The target is an acylphosphatase from Planctomycetota.

Target sequence: MQINNLYTINATFSGLVQGVGFRQSVLQIAQHFELKGRVKNLENGTVELIAEGYREKVDSFLKMVQNRFHNNITQLQVNVISSLGYVDYKIEY

Starting antibody Fv, numbered sequentially along each chain: VH: QVQLQQSGPGLVKPSQTLSLTCTVAGGSIDDVYYSWSWIRQPAGKGLEWIGRIFDTEATDYNPSLKSRVTISVDTSKNQFSLRLSSVTAEDTAVYYCARHSVFNTNNHSGMDVWGKGTTVTVSS VL: AIRMTQSPSSLSASVGDRVTITCQASQDIRSSLNWYQQKPGKAPKLLIYVASKLQTGVPSRFSGSGFGTDFTFTISSLQPEDIATYYCQQLYSFPLTFGQGTKLEIK

The predicted pose of the binder on its target:
Amino acid sequence: MQINNLYTINATFSGLVQGVGFRQSVLQIAQHFELKGRVKNLENGTVELIAEGYREKVDSFLKMVQNRFHNNITQLQVNVISSLGYVDYKIEY
Amino acid sequence: QVQLQQSGPGLVKPSQTLSLTCTVAGGSIDDVYYSWSWIRQPAGKGLEWIGRIFDTEATDYNPSLKSRVTISVDTSKNQFSLRLSSVTAEDTAVYYCARHSVFNTNNHSGMDVWGKGTTVTVSS
Amino acid sequence: AIRMTQSPSSLSASVGDRVTITCQASQDIRSSLNWYQQKPGKAPKLLIYVASKLQTGVPSRFSGSGFGTDFTFTISSLQPEDIATYYCQQLYSFPLTFGQGTKLEIK
Repeated sequence: MQINNLYTINATFSGLVQGVGFRQSVLQIAQHFELKGRVKNLENGTVELIAEGYREKVDSFLKMVQNRFHNNITQLQVNVISSLGYVDYKIEY
Repeated sequence: QVQLQQSGPGLVKPSQTLSLTCTVAGGSIDDVYYSWSWIRQPAGKGLEWIGRIFDTEATDYNPSLKSRVTISVDTSKNQFSLRLSSVTAEDTAVYYCARHSVFNTNNHSGMDVWGKGTTVTVSS
Repeated sequence: AIRMTQSPSSLSASVGDRVTITCQASQDIRSSLNWYQQKPGKAPKLLIYVASKLQTGVPSRFSGSGFGTDFTFTISSLQPEDIATYYCQQLYSFPLTFGQGTKLEIK
């Protein structure tokens, strides 16, 4: 079976990232790259996302998010994780 | 493994432009998991963040310097540069370039690789 | 800009002592705080990120804690090689700012 080509990240964005349209932009960009996962605000003021797809598409997605919100993002932390079985991309509340 | 190699003149006259270059060795400047910063430190004093650049040319500057500073990137040379115009004696400092790592395996969030520094003297 | 105030500005301690340095932010920065060590004539070295996480290769005698505006950096048992100036840095909002530094000396 062919799922060992999938690349999955957990990314946490710090800075002035809540209340600025960040999650909606992430959803839009993730859908453009046909990625699976989710994005949500955390109570500590950060935004956490999961993105899964081919490595090149995940990297392009992350680059586009950072470019669009570079003035808002002061720190970014990324972990490579195992697939979590998402079937679409969504905002979680 | 990744090293930052600084170059540029150490003596600059007042009102002129300070120009420094940082070359990334053992790694790539166009990696999505990094941004590239300049920091300075006057002798015996603290650290001041000047700004950062991404390989996409997106920049963020310290407002205290933004009218005089330009940070640029040349991905074909694996380099990023600092230009600071209209210098005065107050700009005398050691200037550092640094990599800001965003890739986290529990090890690499912050300015994790630094150049050795360039002492810049603005002499009247 | 967010001001970062370190205490004390300088400190003398004996080998084996527990050393504590504090850093106070002028506004809430959550956990977006790093600690650096700078030995004379050298570039700073990242020790701690996200207030409490230890950078790879950093000895376990170094630790950090805090959230919001008040942060603490601790050396559990001071070693001779720990003579340096220590800086905190906030990474919550631009411009990124450093504390003024704490110079640590051996008695």

Every structure and outcome here is a computed prediction, plausible but never measured.

## Round 1: Heavy 103 and 104

With heavy F103->Y and N104->K, would you call the result a stronger or weaker binder?

Prediction: Weaker, so the starting design remains the running best. Heavy F103 rests against target V78 and V80, while heavy N104 touches target Q77 and pairs backbones with V78. Extra polarity may suit this valine patch poorly, but the variant has no reliable pose to inspect.

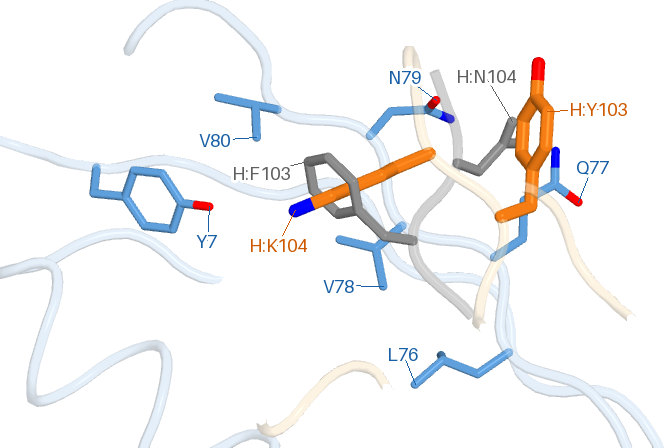
Heavy F103->Y and N104->K near target Q77, V78 and V80, with old side chains gray, new ones orange and target residues blue. In every panel, a dashed line is a polar contact in that particular model; the discussion ignores those that don't recur across predictions.

## Round 2: Heavy 59, light 94

How would heavy T59->D and light F94->G change engagement with the target?

Prediction: They weaken it greatly and are dropped. Heavy T59 only grazes target H70, whereas light F94 covers target N71, I73 and T74. Losing that ring is the likelier cause, though the variant cannot be placed with confidence.

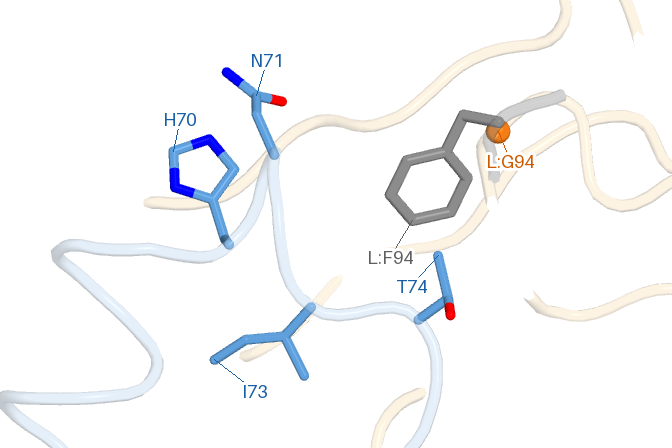
Light F94->G near target N71, I73 and T74.

## Round 3: Heavy 54 and 103

Would you expect heavy F54->T with F103->L to bind less well than the running best?

Prediction: Yes, much less well, and neither is kept. One lost ring lay on target H70, the other on V78 and V80. Smaller side chains may leave those surfaces uncovered, although the new pose is uncertain.

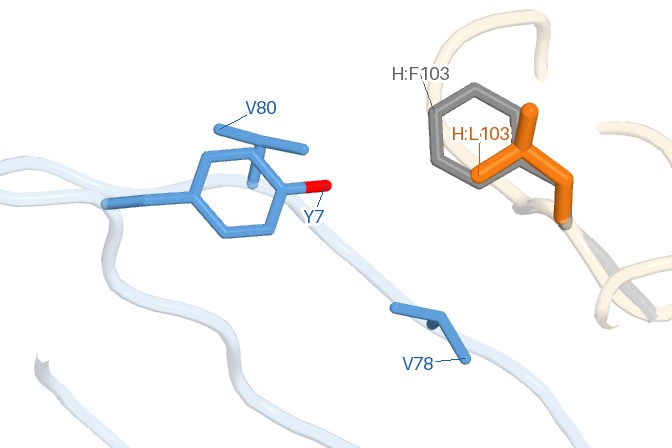
Heavy F103->L near target Y7, V78 and V80.

## Round 4: Heavy 35, light 93

Do heavy S35->Y and light S93->G make a stronger or weaker binder?

Prediction: Much stronger, and this becomes the running best. Heavy S35 had no lasting contact, but tyrosine reaches target Q66, packing against it and forming a hydrogen bond. Nearby, heavy F54 moves from target H70 to K63 and N67, and heavy D55 replaces heavy T56 in bonding to target N67. Light 93 skims target T74 before and after. The visible changes surround the tyrosine, but the glycine may contribute too.

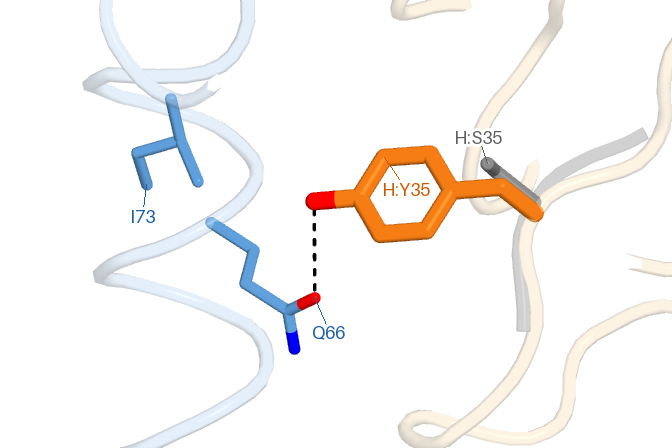
Heavy S35->Y near target Q66 and I73.

## Round 5: Heavy 104, light 91

What do heavy N104->L and light L91->V do to engagement?

Prediction: They weaken it and are discarded. Heavy L104 keeps the backbone pairing with target V78 but cannot make the hydrogen bond asparagine now offers target N79. The shorter light V91 loses a backbone hydrogen bond to target T74 and most of the packing against Q75.

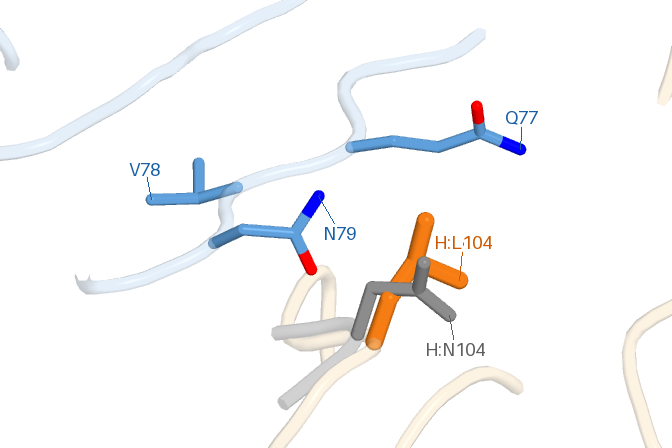
Heavy N104->L near target Q77, V78 and N79.

## Round 6: Heavy 60, light 32 and 92

Should we anticipate poorer binding from heavy D60->N with light S32->N and Y92->L?

Prediction: No, better binding, and all three carry forward. Heavy N60 still hydrogen-bonds to target N71 and now bonds to the backbone of H70, plausibly because an amide can donate hydrogen bonds where aspartate cannot. Light N32 keeps the bond to target Q75 and adds S14, while light L92 preserves the backbone bond to target T74. Their contributions cannot be separated.

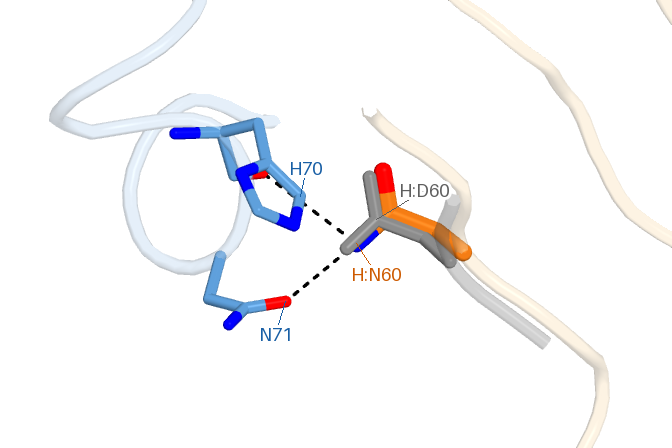
Heavy D60->N near target H70 and N71.

## Round 7: Heavy 102 and 107

Is the binder stronger or weaker with heavy V102->A and N107->G?

Prediction: Stronger, and both join the running best. Like valine, heavy A102 touches target L76 and pairs backbones with V78. Heavy 107 has no stable contact either way. Heavy T105 gains hydrogen bonds to the backbone of target V78 and V80, although heavy F103 and N104 lose some packing. Smaller residues may let the loop settle along this strand.

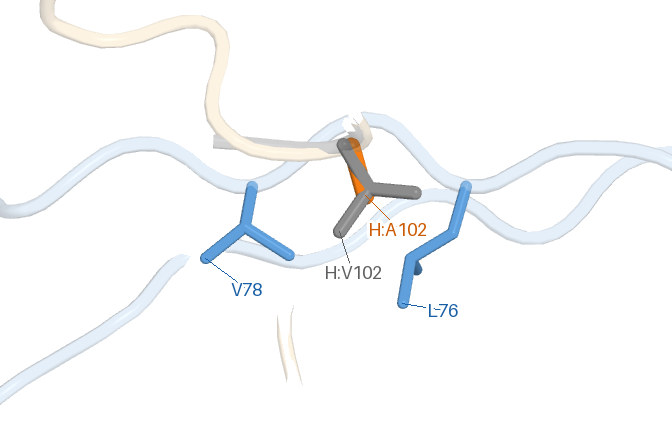
Heavy V102->A near target L76 and V78.

## Round 8: Heavy 102, light 94

How does engagement respond to heavy A102->M and light F94->Y?

Prediction: It weakens sharply, and neither stays. Methionine spreads over target T74, Q75 and L76 but gives up the backbone pairing with V78. Light Y94 gains a hydrogen bond to the backbone of target I73, while heavy R52 loses its bonds to target I73 and T74. Added bulk seems to disrupt backbone recognition.

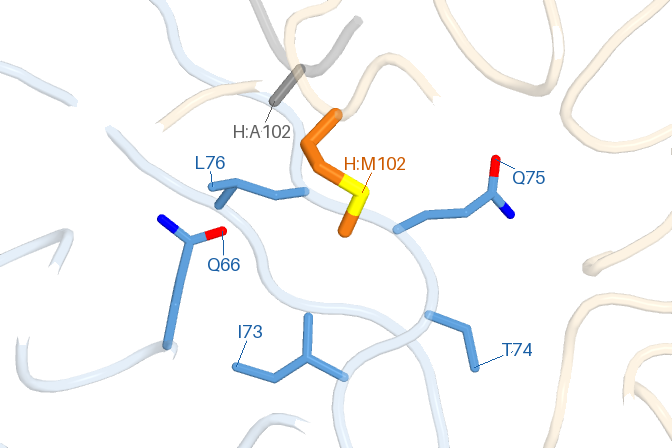
Heavy A102->M near target T74, Q75 and L76.

## Round 9: Heavy 30 and 60

Would heavy D30->E with N60->L bind less well than the running best?

Prediction: Yes, so the pair is set aside. Despite keeping its charge, heavy E30 loses the salt bridge to target K63. Heavy L60 touches target N71, but its hydrocarbon side chain cannot replace the hydrogen bonds to N71 and the H70 backbone.

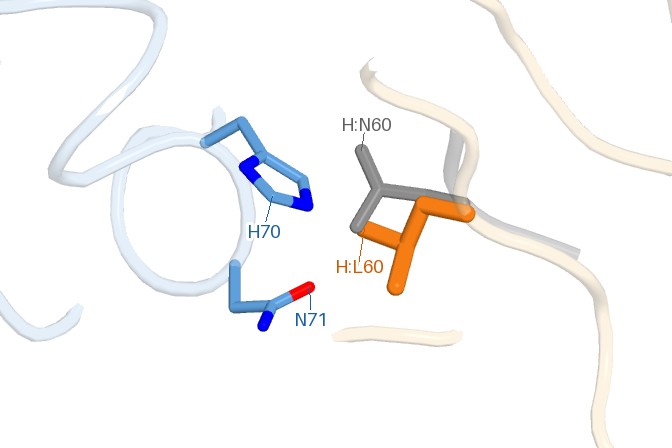
Heavy N60->L near target H70 and N71.

## Round 10: Heavy 55 and 59

Would you call the heavy D55->R and T59->I variant stronger or weaker?

Prediction: Neither; it is comparable, and the running best stands. Arginine gives up a salt bridge to target K63 and a hydrogen bond to N67, yet still packs against the like-charged K63. Heavy 59 stays marginal. The contacts do not explain why reversing the charge costs so little.

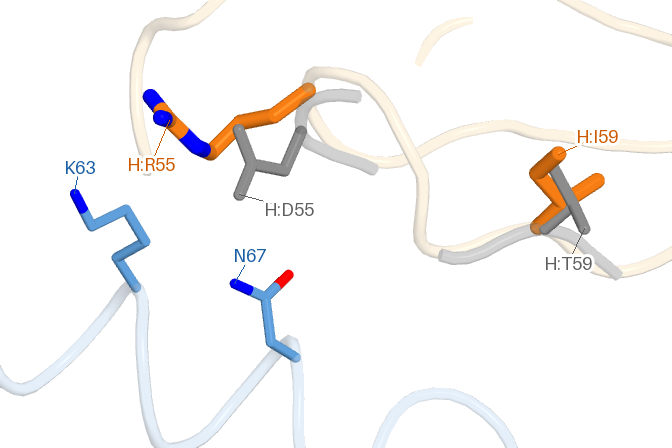
Heavy D55->R and T59->I, shown with target K63 and N67.

## Round 11: Light 91 and 93

How would light L91->F and G93->Y affect engagement?

Prediction: They weaken it and are not kept. Light F91 retains its contacts and adds target S14, while light Y93 reaches target L16. However, light N32 loses its hydrogen bond to target Q75, and light R30 leaves target G45. The two rings may displace their neighbors.

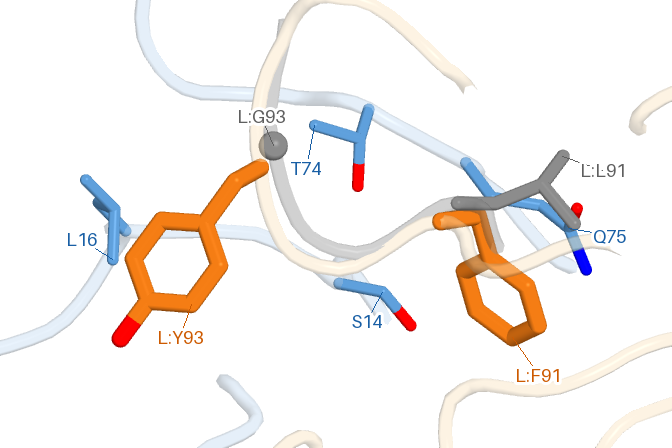
Light L91->F and G93->Y near target S14, L16, T74 and Q75.

## Round 12: Heavy 54 and 105

Would you anticipate weaker binding with heavy F54->T and T105->N?

Prediction: Yes, and both are dropped. Heavy F54 spans target K63, Q66 and N67 on the helix, whereas threonine scarcely reaches N67. Heavy N105 packs against target N79 and V80 and keeps the V80 bond, but loses the backbone pairing with V78. Either loss could matter.

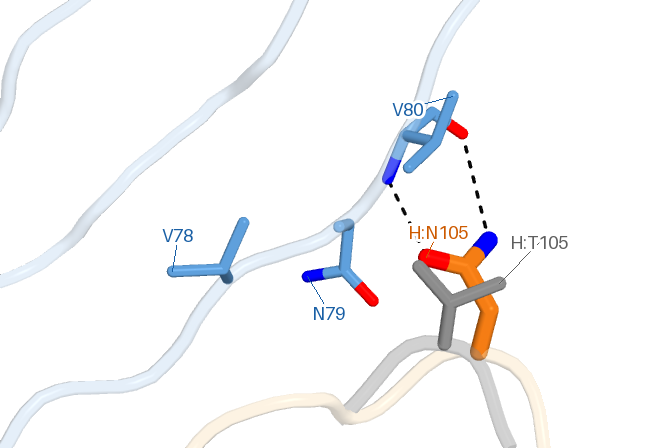
Heavy T105->N near target V78, N79 and V80.

## Round 13: Heavy 33, light 92 and 96

Does heavy Y33->V with light L92->Y and L96->A give a stronger or weaker binder?

Prediction: Much weaker, so nothing carries forward. Heavy V33 still touches target V78 but loses L62 and the hydrogen bond to Y7. Light A96 falls short of target T74, and light Y92 trades packing on target G15 for a backbone bond to T74. Heavy T105 also loses both strand bonds. The two shortened side chains probably leave gaps.

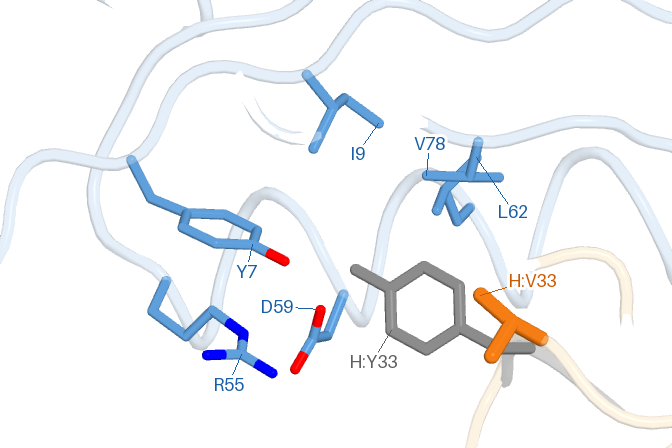
Heavy Y33->V near target Y7, L62 and V78.

## Round 14: Heavy 60, light 32

What happens to engagement with heavy N60->V and light N32->Y?

Prediction: It weakens, and the running best holds. Heavy V60 leans on target H70 without the bonds to its backbone or to N71. Light Y32 lies against target S14 and T46 instead of bonding to Q75. Packing appears a poor substitute for hydrogen bonds at these polar sites.

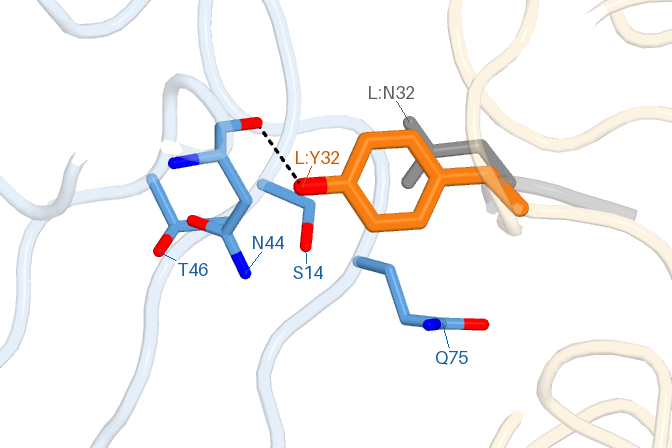
Light N32->Y near target S14, T46 and Q75.

## Round 15: Heavy 59 and 105, light 92

Should heavy T59->Y and T105->S with light L92->P bind less well than the running best?

Prediction: Yes, far less well, and all are discarded. Heavy S105 loses the bonds to the backbone of target V78 and V80, perhaps because threonine's branch steadies the loop. Light P92 exchanges contact with target G15 for a backbone bond to T74, and heavy Y59 remains peripheral. Bonds to target H70, Q75 and Q77 vanish elsewhere, making blame hard to assign.

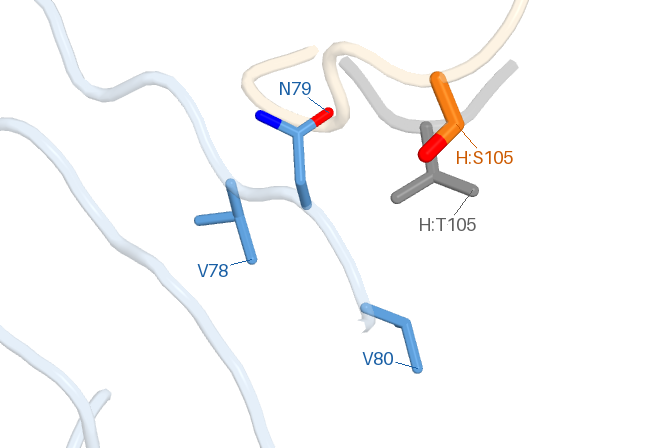
Heavy T105->S near target V78, N79 and V80.

## Round 16: Heavy 35 and 59

How do heavy Y35->D and T59->A alter engagement?

Prediction: They weaken it and are left behind. Aspartate loses tyrosine's packing and hydrogen bond with target Q66, and heavy F54 slips from target K63 and N67 back to H70. Heavy A59 hardly meets the target. A charge with no target partner at heavy 35 may be costly.

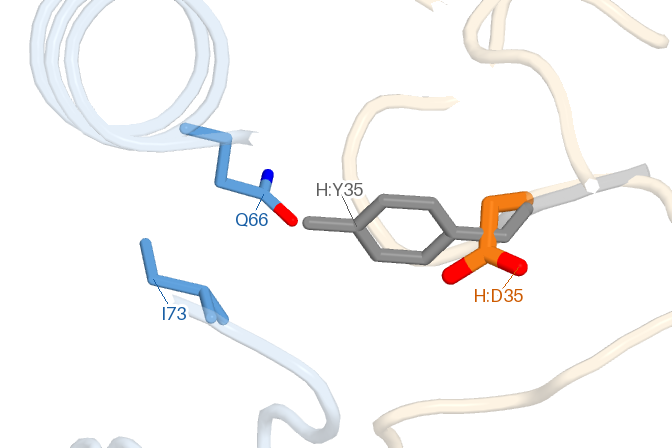
Heavy Y35->D near target Q66 and I73.

## Round 17: Heavy 33 and 54

With heavy Y33->E and F54->I, is binding stronger or weaker?

Prediction: Much weaker, and neither is retained. Heavy E33 loses tyrosine's contacts with target Y7, L62 and V78, a largely hydrophobic patch unlikely to welcome a charge. Heavy I54 leaves target K63, Q66 and N67 for H70, and heavy T105 loses its strand bonds.

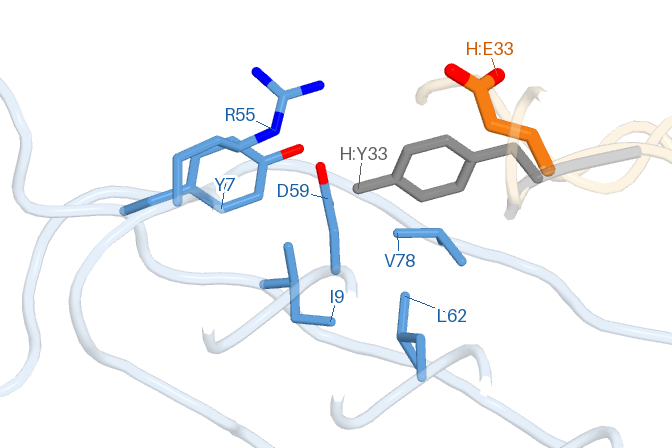
Heavy Y33->E near target Y7, D59, L62 and V78.

## Round 18: Heavy 35, light 92

Would you expect heavy Y35->V and light L92->M to reduce binding?

Prediction: No, it is comparable, and the running best is unchanged. Heavy V35 loses target Q66, and light M92 only brushes target G15, where leucine packed. Heavy F54 returns to target H70, while new packing by heavy Y33 on target D59 and heavy T56 on target K63 may compensate. The contact made by heavy Y35 therefore looks dispensable here.

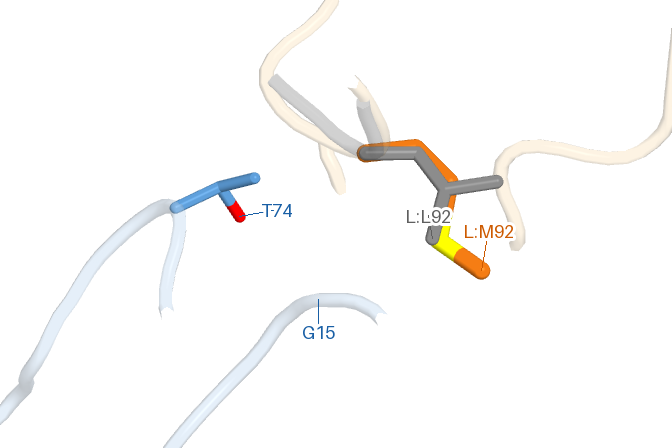
Light L92->M near target G15 and T74.

## What the predictions favor

The best design comes from round 7 and is predicted to bind far better than the start. It carries heavy S35->Y, D60->N, V102->A and N107->G, with light S32->N, Y92->L and S93->G.

Final sequence: VH: QVQLQQSGPGLVKPSQTLSLTCTVAGGSIDDVYYYWSWIRQPAGKGLEWIGRIFDTEATNYNPSLKSRVTISVDTSKNQFSLRLSSVTAEDTAVYYCARHSAFNTNGHSGMDVWGKGTTVTVSS VL: AIRMTQSPSSLSASVGDRVTITCQASQDIRSNLNWYQQKPGKAPKLLIYVASKLQTGVPSRFSGSGFGTDFTFTISSLQPEDIATYYCQQLLGFPLTFGQGTKLEIK

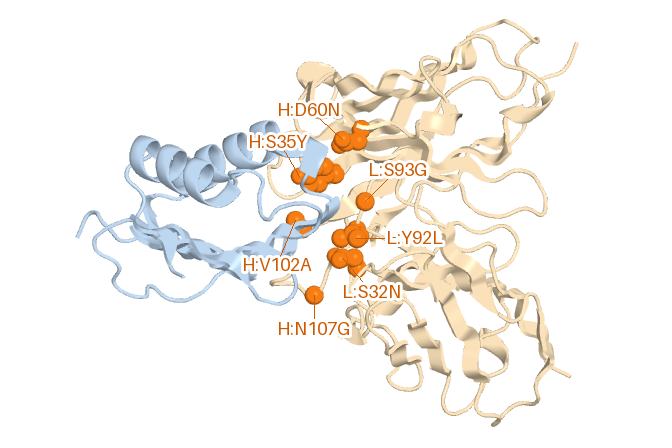
The final complex, with the target pale blue, the binder pale orange and side chains that differ from the start as orange spheres.

Because substitutions come in groups, preferences at single positions are inferences. Along the target strand from L76 to V80, the predictions favor a loop that hydrogen-bonds to the backbone, with a small residue at heavy 102 followed by heavy F103, N104 and T105.

Around the target helix, they favor aromatic rings at heavy 33 and 54. Heavy 35 accommodates tyrosine or valine, with aspartate less promising. Heavy D30 and D55 both pair with target K63, though the charge at heavy 55 appears negotiable.

From target H70 to Q75, they favor hydrogen-bonding side chains at heavy R52, heavy N60 and light N32, flanked by hydrophobic packing from light L91, F94 and L96.

The predictions argue against stripping the rings from heavy 33, heavy 54 or light 94, replacing bonded amides with hydrophobic groups, and adding bulk that gains contact at the expense of existing hydrogen bonds.